# Designing a minibinder against an autotransporter beta-barrel

A surface crowded with charged side chains poses a chemical problem: its groups are already well solvated, so a binder must repay the cost of displacing water. This site mixed many acidic residues with arginines and some small or nonpolar residues, spread over strands and loops. It belonged to an autotransporter outer membrane beta-barrel domain-containing protein from Betaproteobacteria. All structures and outcomes here came from a prediction model rather than from measurement, and real binding may differ.

Target sequence: MSITSCTTKLSALTALLLLAPFAHAERPMAVDDAGTLERGGYKLEAGWSKDDRERGLEVAAGWGPVENVEVELAFGQARDRGTDPSTRLNGIGFAAKWVPLQAETGLSAGLKLELGRTRIDERVDGTHTERTQALLGLASWRFESGHILHFNAGREWSRYRGEREHANVWGLGFEQPVGETVQITLEVFGTEGARPDRQIGVRWEVAEGLKLSAAVGRGNERSFANAGVAWEF

Starting binder: SSSSASFSYSPYSRFFHPKYVLYQAVKVLDESDAIAASSGGSSGLSPEERRARRNARRFLEDAAPARRALRRRRRRR

Predicted structure:
Amino acid sequence: MSITSCTTKLSALTALLLLAPFAHAERPMAVDDAGTLERGGYKLEAGWSKDDRERGLEVAAGWGPVENVEVELAFGQARDRGTDPSTRLNGIGFAAKWVPLQAETGLSAGLKLELGRTRIDERVDGTHTERTQALLGLASWRFESGHILHFNAGREWSRYRGEREHANVWGLGFEQPVGETVQITLEVFGTEGARPDRQIGVRWEVAEGLKLSAAVGRGNERSFANAGVAWEF
Amino acid sequence: SSSSASFSYSPYSRFFHPKYVLYQAVKVLDESDAIAASSGGSSGLSPEERRARRNARRFLEDAAPARRALRRRRRRR
Repeated sequence: MSITSCTTKLSALTALLLLAPFAHAERPMAVDDAGTLERGGYKLEAGWSKDDRERGLEVAAGWGPVENVEVELAFGQARDRGTDPSTRLNGIGFAAKWVPLQAETGLSAGLKLELGRTRIDERVDGTHTERTQALLGLASWRFESGHILHFNAGREWSRYRGEREHANVWGLGFEQPVGETVQITLEVFGTEGARPDRQIGVRWEVAEGLKLSAAVGRGNERSFANAGVAWEF
Repeated sequence: SSSSASFSYSPYSRFFHPKYVLYQAVKVLDESDAIAASSGGSSGLSPEERRARRNARRFLEDAAPARRALRRRRRRR
């Protein structure tokens, strides 16, 4: 290996490590990124979350079937400890993301569809199902420095116990690279008519494609946190 | 305590149950009203129950208008 050959390989490895900005607003963030898995790529996630009443675990599997498209299937189990006895929640979710404009620097933009179903088992009121749908517009701006700004805007629909509701939702997120393997995340998000939530987190690529994450947040008279692992391959 | 201090959405949309959270906050208010009615007013609530009632009220005041419609329909029934 000549010095020129070694420098070229290091530059290629550096470019691959700098693709970490495209690994973007996923765990631990609530604001989503305008980016997808590579064609043929897969992702597995597992995590834990809590707020002042609920705590839960979740797993998810993602797939990039074609360029600019990502789909995800997720399962979760939680308990709401604000009832006595606690209420059990079991959910399944599907998401599809289409990001026809993806750029290494500058604007990326796309759409996300989310569908969800949660079985809610209350001792007194019995078992009921909540169904949800959401359609989100996504935008991301990647700076040459490696910082990333994310924006979400969309609408959520839900049905529970025979009644329907809707809300407009929004989010603004920011990723700051620290070294080559870590990002600090900052976000503000919420629904129309409510005070926003704020969240700060960290994401750490501990091995190629394997990331650990954690975040804490507050808003709307509550505190919340999450931690998890993601594996892309 | 038996009642948590907060009634909030999870920031993780994977559970997709925002209306359930609104429903629970309304339920806490309805239950505290029933206790107060059978106990001779709000002085009949324990300190813990008063805290839960206050937190649920604050949450609903900060959330979308849907919480008002839910509470009205439940009252009329």

The 77-residue binder met the target mainly through a long N-terminal loop and its first helix. Each candidate was made from the running best and compared with it. Edited residues always belong to the binder, and the partners they touch to the target.

1. Tyr12 to Phe was paired with Ala63 to Ser, both in loops. Tyr12 had hydrogen-bonded to Gln199, while Ala63 grazed Gly193 and Ala194. Predicted affinity rose, and this candidate became the running best. The pose shifted: Phe12 packed against Ala30, Val169, Trp170 and Phe189, Ser63 made only light contact, and the binder's Arg68 gained a salt bridge to Glu165. Shedding the hydroxyl may have let the ring settle among nonpolar neighbors, although neither edit was tested alone.

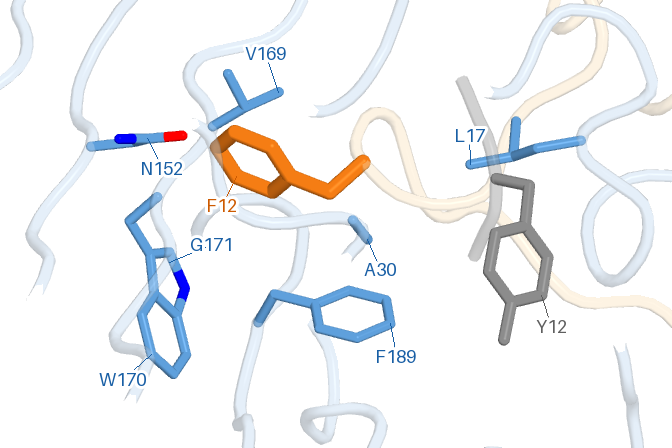
Tyr12 to Phe near target Ala30, Val169, Trp170 and Phe189, with the earlier binder overlaid on the new pose (old side chain gray, new orange, target blue). Dashes in these pictures mark polar contacts in a single prediction; the text follows the consensus of the predictions, so the two can differ.

2. Tyr20 to Glu in helix 1 came with Pro65 to Gln in helix 3. Tyr20 had hydrogen-bonded to Asp80 and lain against Thr87, Ile120 and Tyr160; Pro65 had rested on Glu165, Ala167 and Thr191. The calculation strongly disfavored the pair. No reliable pose emerged. Losing a large ring that provided both packing and a hydrogen bond was a plausible cause.

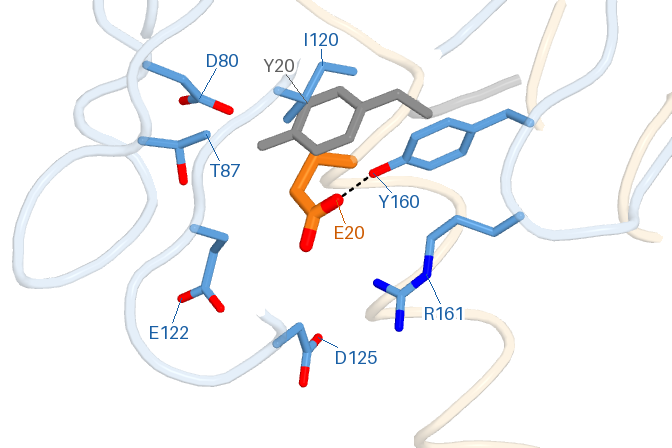
Tyr20 to Glu among target Asp80, Thr87, Ile120 and Tyr160.

3. Both edits lay in helix 3: Arg68 to Tyr and Arg76 to Lys. Arg68 had formed a salt bridge with Glu165 and a hydrogen bond to the His166 backbone, and Arg76 had paired with Glu163. Together they were expected to hurt. In a shifted pose, Tyr68 merely packed on Glu165 and Lys76 found no lasting partner. This acidic patch probably suited arginine's long, charged side chain better.

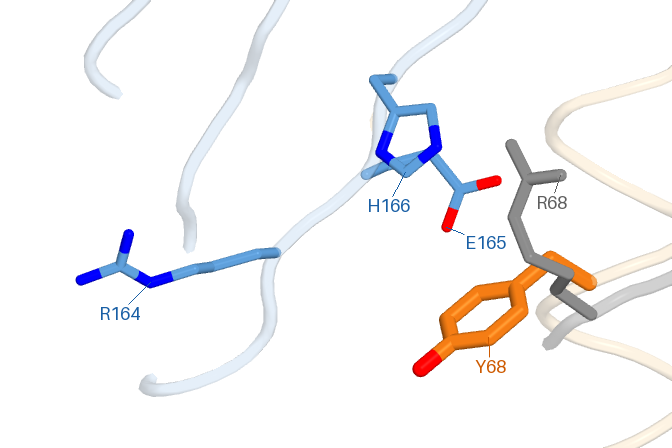
Arg68 to Tyr beside target Arg164, Glu165 and His166.

4. Ala5 to Leu in the long loop accompanied Lys19 to Gly in helix 1. Ala5 had touched Asp52. Lys19 had packed on Tyr160, paired with Glu163 and bonded through its backbone to Glu130. The calculation favored this candidate, making it the running best. Leu5 packed on Arg53, Gly19 kept the backbone bond, and the binder's Ser13 gained a hydrogen bond to Glu58. The lysine's salt bridge appeared dispensable, perhaps because a smaller residue eased the fit.

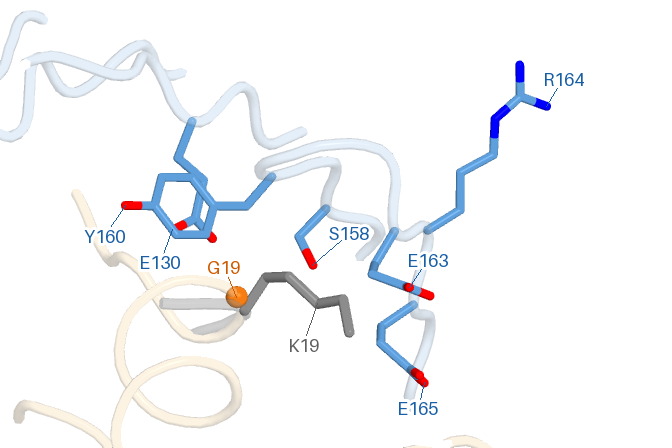
Lys19 to Gly near target Glu130, Tyr160, Glu163 and Glu165.

5. Val21 to Ile in helix 1 was combined with Pro65 to Arg. Val21 had only brushed Glu54, whereas Pro65 sat on Glu165, Ala167 and Thr191. Predicted affinity fell. Ile21 remained peripheral, and Arg65 reached Glu156 for a salt bridge but left Thr191. The backbone bond between binder Ala64 and target Glu192 also disappeared, suggesting that proline had helped position the start of helix 3.

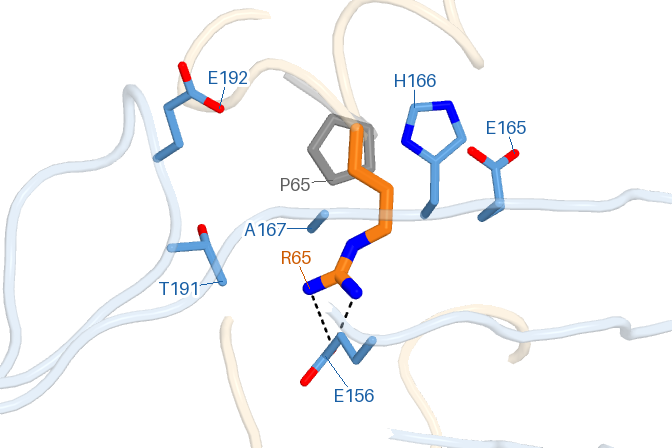
Pro65 to Arg near target Glu156, Glu165, Ala167 and Thr191.

6. Val21 to Ile was tried with Gln24 to Arg, also in helix 1. Val21 lay lightly against Glu54, and Gln24 had hydrogen-bonded to Glu122. This combination was disfavored by the calculation. Ile21 added no new contact, while Arg24 formed a salt bridge with Glu122 but approached the target's positive Arg53. Binder Leu5 and Ser13 lost their contacts with Arg53 and Glu58, which may have outweighed the new ion pair.

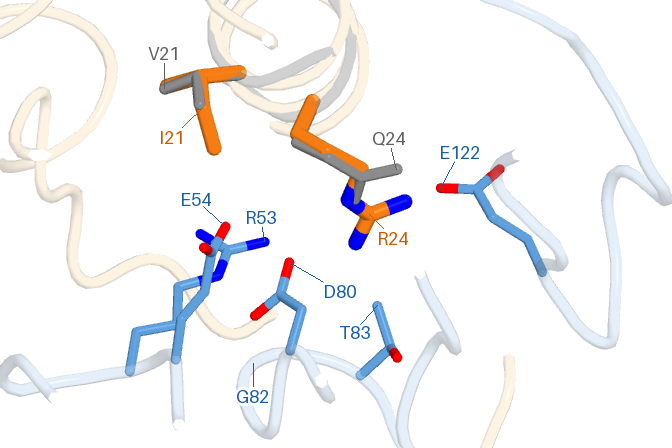
Gln24 to Arg and Val21 to Ile near target Arg53, Glu54 and Glu122.

7. Gln24 to Arg was next joined by Arg57 to Leu in helix 2. Gln24 had its bond to Glu122; Arg57 had no consistent partner. The edits were expected to hurt. Arg24 only skimmed Thr83 and Glu122, Leu57 stayed off the target, and binder Leu5 and Phe7 left Arg53. The same arginine edit thus gave different contacts in a different background.

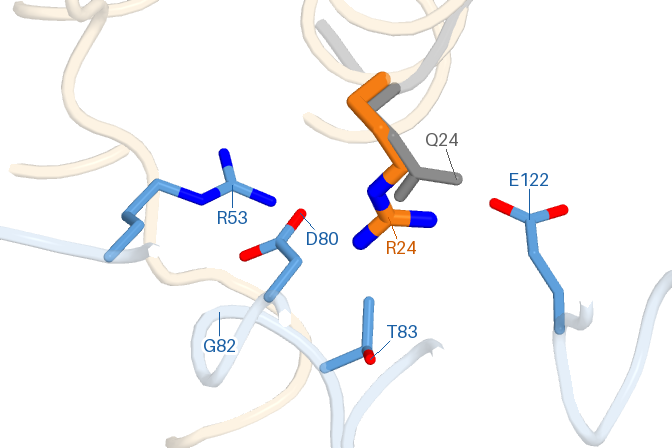
Gln24 to Arg near target Arg53, Thr83 and Glu122.

8. Tyr23 to Trp in helix 1 came with Pro65 to His. Tyr23 had hydrogen-bonded to Asp125 and Arg161 while packing on Tyr160 and Arg161, and Pro65 had lain on Glu165, Ala167 and Thr191. Predicted affinity fell sharply. Trp23 kept the packing and the Asp125 bond but not the bond to Arg161. His65 moved toward Arg164, away from Ala167 and Thr191. Either replacement may have fitted its site less well.

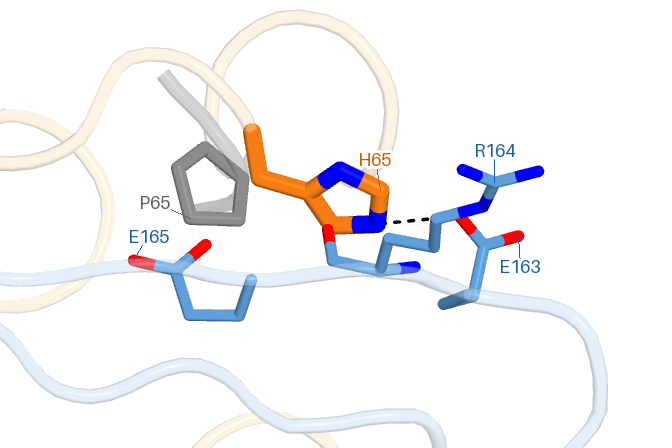
Pro65 to His near target Glu163, Arg164 and Glu165, with the earlier binder overlaid on the new pose.

9. Phe7 to Asn in the long loop was paired with Tyr20 to Met. Phe7 had packed on Arg53. Tyr20 had hydrogen-bonded to Asp80 and Thr87 and contacted Leu89, Ile120 and Tyr160. The calculation heavily disfavored the result and could not place the binder with confidence. Neutral methionine, like glutamate earlier, lacked tyrosine's ring and hydroxyl, a likely shared cause, though losing Phe7 may also have mattered.

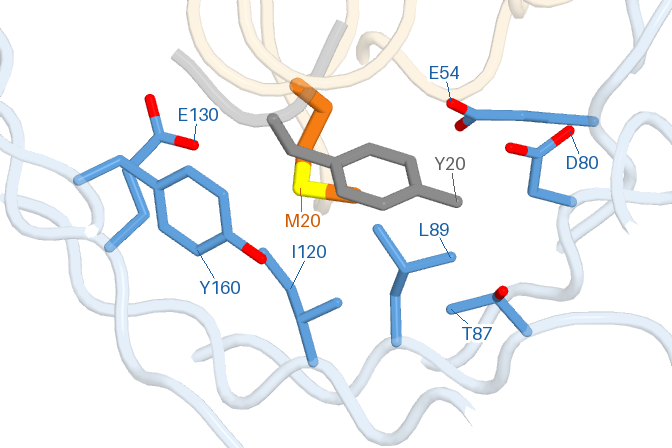
Tyr20 to Met, overlaid on the earlier pose, among target Asp80, Thr87, Leu89, Ile120 and Tyr160.

10. The edits were Arg58 to Asn in helix 2 and Arg68 to Asn. These arginines had formed salt bridges with Glu221 and Glu165, respectively. A fall in predicted affinity followed. Both asparagines made only glancing contact, probably being too short, as well as uncharged, to engage the carboxylates.

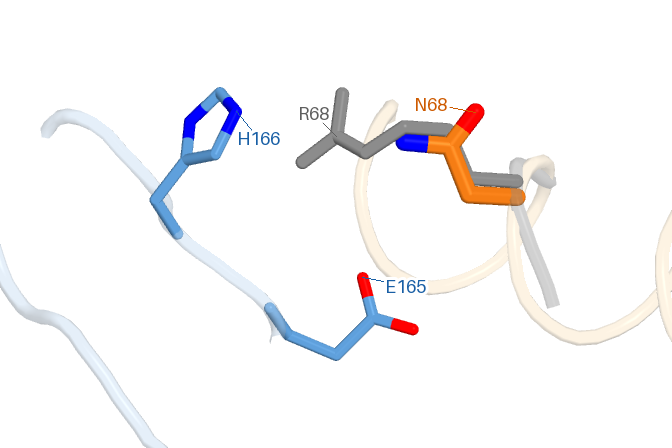
Arg68 to Asn beside target Glu165 and His166.

11. Gln24 to Arg returned with Arg73 to Tyr in helix 3. Gln24 had bonded to Glu122, and Arg73 had no regular contact. The pair was expected to help and became the running best. Arg24 packed on Thr83 and formed a salt bridge with Glu122, still close to Arg53, while Tyr73 stayed off the target. In the binder's long loop, Pro11 gained packing on Ser49 and Lys50, and Phe12 on Glu58, though Arg14 lost its Glu58 salt bridge. Since Arg24 had also appeared in disfavored candidates, its contacts alone did not explain the gain.

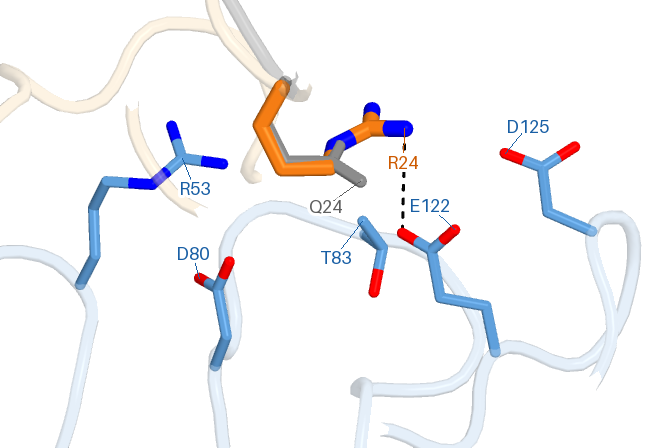
Gln24 to Arg among target Arg53, Thr83, Glu122 and Asp125.

12. Phe15 to Pro in the long loop accompanied Tyr23 to Phe. Phe15 had covered Gly76, Gly91 and Thr118, and Tyr23 had hydrogen-bonded to Asp125 and Arg161. Predicted affinity dropped steeply. Pro15 made no sustained contact, and Phe23 kept its packing but lost the hydrogen bonds. Glycines leave open space on a strand surface, which a flat ring probably filled better than proline could.

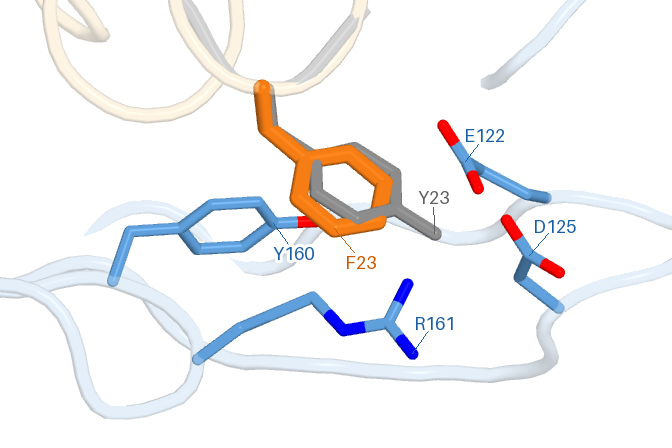
Tyr23 to Phe near target Asp125, Tyr160 and Arg161.

13. Phe12 to Val was combined with Pro65 to Ala. In the running best, Phe12 now lay against Ser49, Gly56, Glu58 and Ala78, while Pro65 remained on Glu165, Ala167 and Thr191. These edits were expected to hurt considerably. Val12 lost steady contact and Ala65 only brushed the surface. Both smaller side chains probably left packing unfilled.

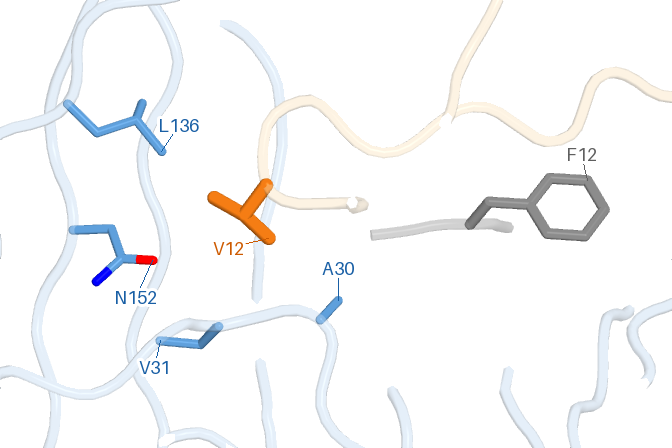
Phe12 to Val near target Ala30, Val31, Leu136 and Asn152, with the earlier binder overlaid on the new pose.

14. Phe12 to Ser came with Arg14 to Met in the same loop. Phe12 had packed around Gly56 and Ala78, and Arg14 had paired with Glu72 and touched Ala74. The calculation strongly disfavored this candidate. The pose moved, Ser12 grazed Glu58 and Asn226, and Met14 retained only the Ala74 contact. Losing a ring and a salt bridge together likely loosened the loop.

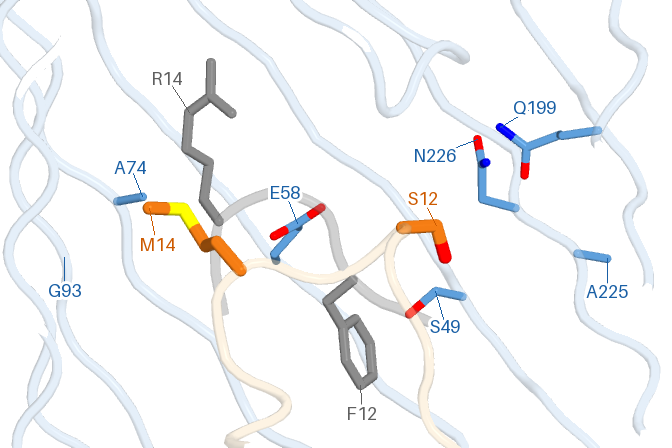
Phe12 to Ser and Arg14 to Met near target Ser49, Glu58, Ala74 and Asn226.

15. Phe15 to Asp was paired with Arg58 to Gln. Phe15 had lain over Gly76, Gly91 and Thr118; Arg58 had paired with Glu221, close to the target's Arg195. The fall in predicted affinity was large. In an altered pose, Asp15 had no stable partner and Gln58 made only faint contacts. Like proline, aspartate presumably could not replace the ring over the glycines.

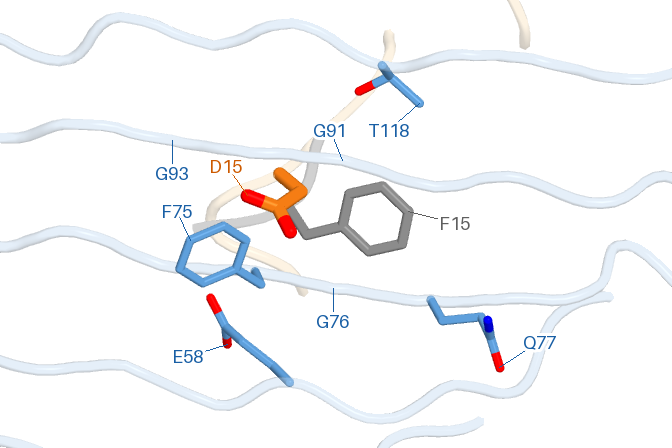
Phe15 to Asp near target Glu58, Gly76, Gly91 and Thr118.

16. Phe12 to Tyr was tried with Gly19 to Asp. Phe12 had packed on Ser49, Gly56, Glu58 and Ala78, and Gly19 had bonded to Glu130 through its backbone. The pair was expected to hurt badly. The pose changed and Tyr12 held no steady contact. Asp19 kept the backbone bond and added a hydrogen bond to Ser158, but sat close to negative Glu130. Charge repulsion and the restored hydroxyl were both plausible costs.

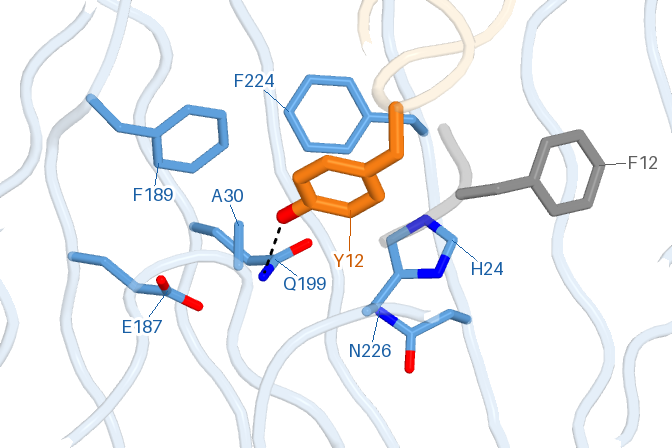
Phe12 to Tyr near target Ala30, Phe189, Gln199 and Phe224.

17. Ser2 to Leu near the N-terminus accompanied Ala64 to His in helix 3. Ser2 had hydrogen-bonded to the Arg81 backbone, and Ala64 had shared a backbone hydrogen bond with Glu192. Predicted affinity fell. Leu2 came away from the target, and His64 packed on Glu192 without the bond. Added bulk apparently did not repay the lost hydrogen bonds.

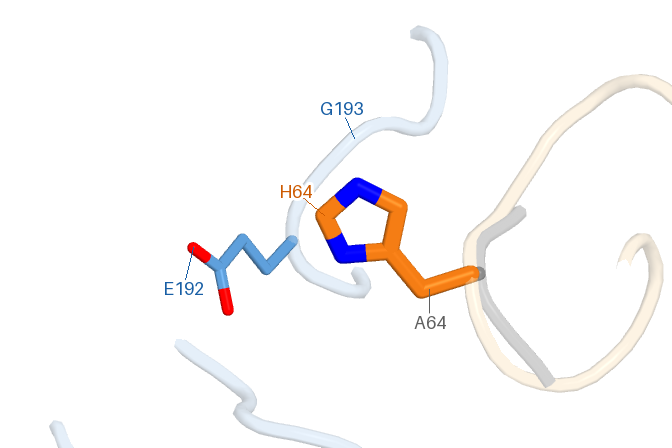
Ala64 to His beside target Glu192 and Gly193.

18. Leu22 to Phe in helix 1 came with Arg68 to Phe. Leu22 had packed on Glu165, with which Arg68 formed its salt bridge. The calculation disfavored the pair by a wide margin. The pose shifted, Phe22 still touched Glu165, and Phe68 only skimmed Glu163 and Glu165. As with tyrosine and asparagine, losing the positive charge at position 68 was a likely contributor.

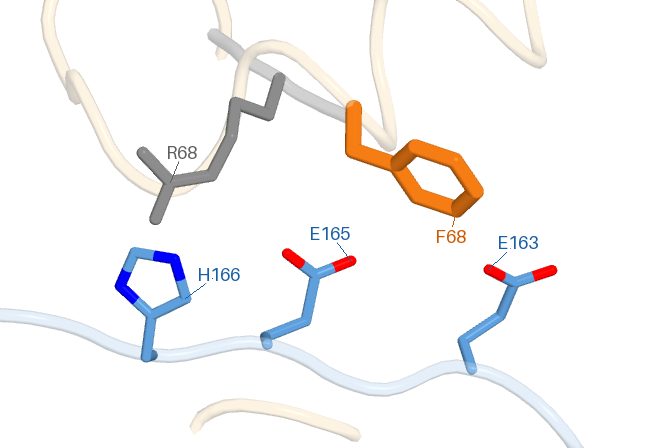
Arg68 to Phe near target Glu163, Glu165 and His166.

The overall best was candidate 11, which carried Ala5 to Leu, Tyr12 to Phe, Lys19 to Gly, Gln24 to Arg, Ala63 to Ser and Arg73 to Tyr. Its predicted affinity was far above that of the starting binder, and its interface was modelled with confidence.

Final binder: SSSSLSFSYSPFSRFFHPGYVLYRAVKVLDESDAIAASSGGSSGLSPEERRARRNARRFLEDSAPARRALRRYRRRR

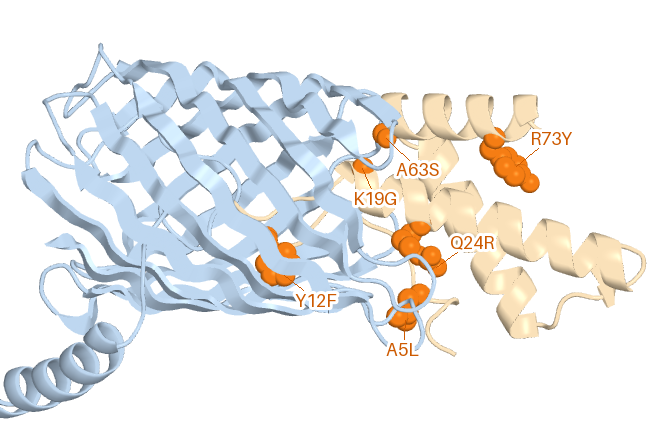
The final complex, with the target pale blue, the binder pale orange and side chains that differ from the start as orange spheres.

Because edits always came in pairs, preferences at single positions remained inferences. The predictions favored aromatic rings against the target's strands: binder Phe12 near Gly56 and Ala78, although its placement varied between models, and Phe15 over Gly76 and Gly91. In helix 1 they favored tyrosines that both packed and hydrogen-bonded, Tyr20 at Asp80 and Thr87, and Tyr23 at Asp125 and Arg161. Binder Arg14, Arg58 and Arg68 suited the target's Glu72, Glu221 and Glu165, respectively, while the case for Arg24 depended on the rest of the sequence. Compact residues were favored where the backbone or a close fit made the contact, at binder Gly19, Ala64 and Pro65.

The predictions argued against removing those rings, adding a hydroxyl at position 12 or removing one at 23, placing acidic residues at 15, 19 or 20, neutralizing the paired arginines, and replacing Pro65 even to gain a salt bridge.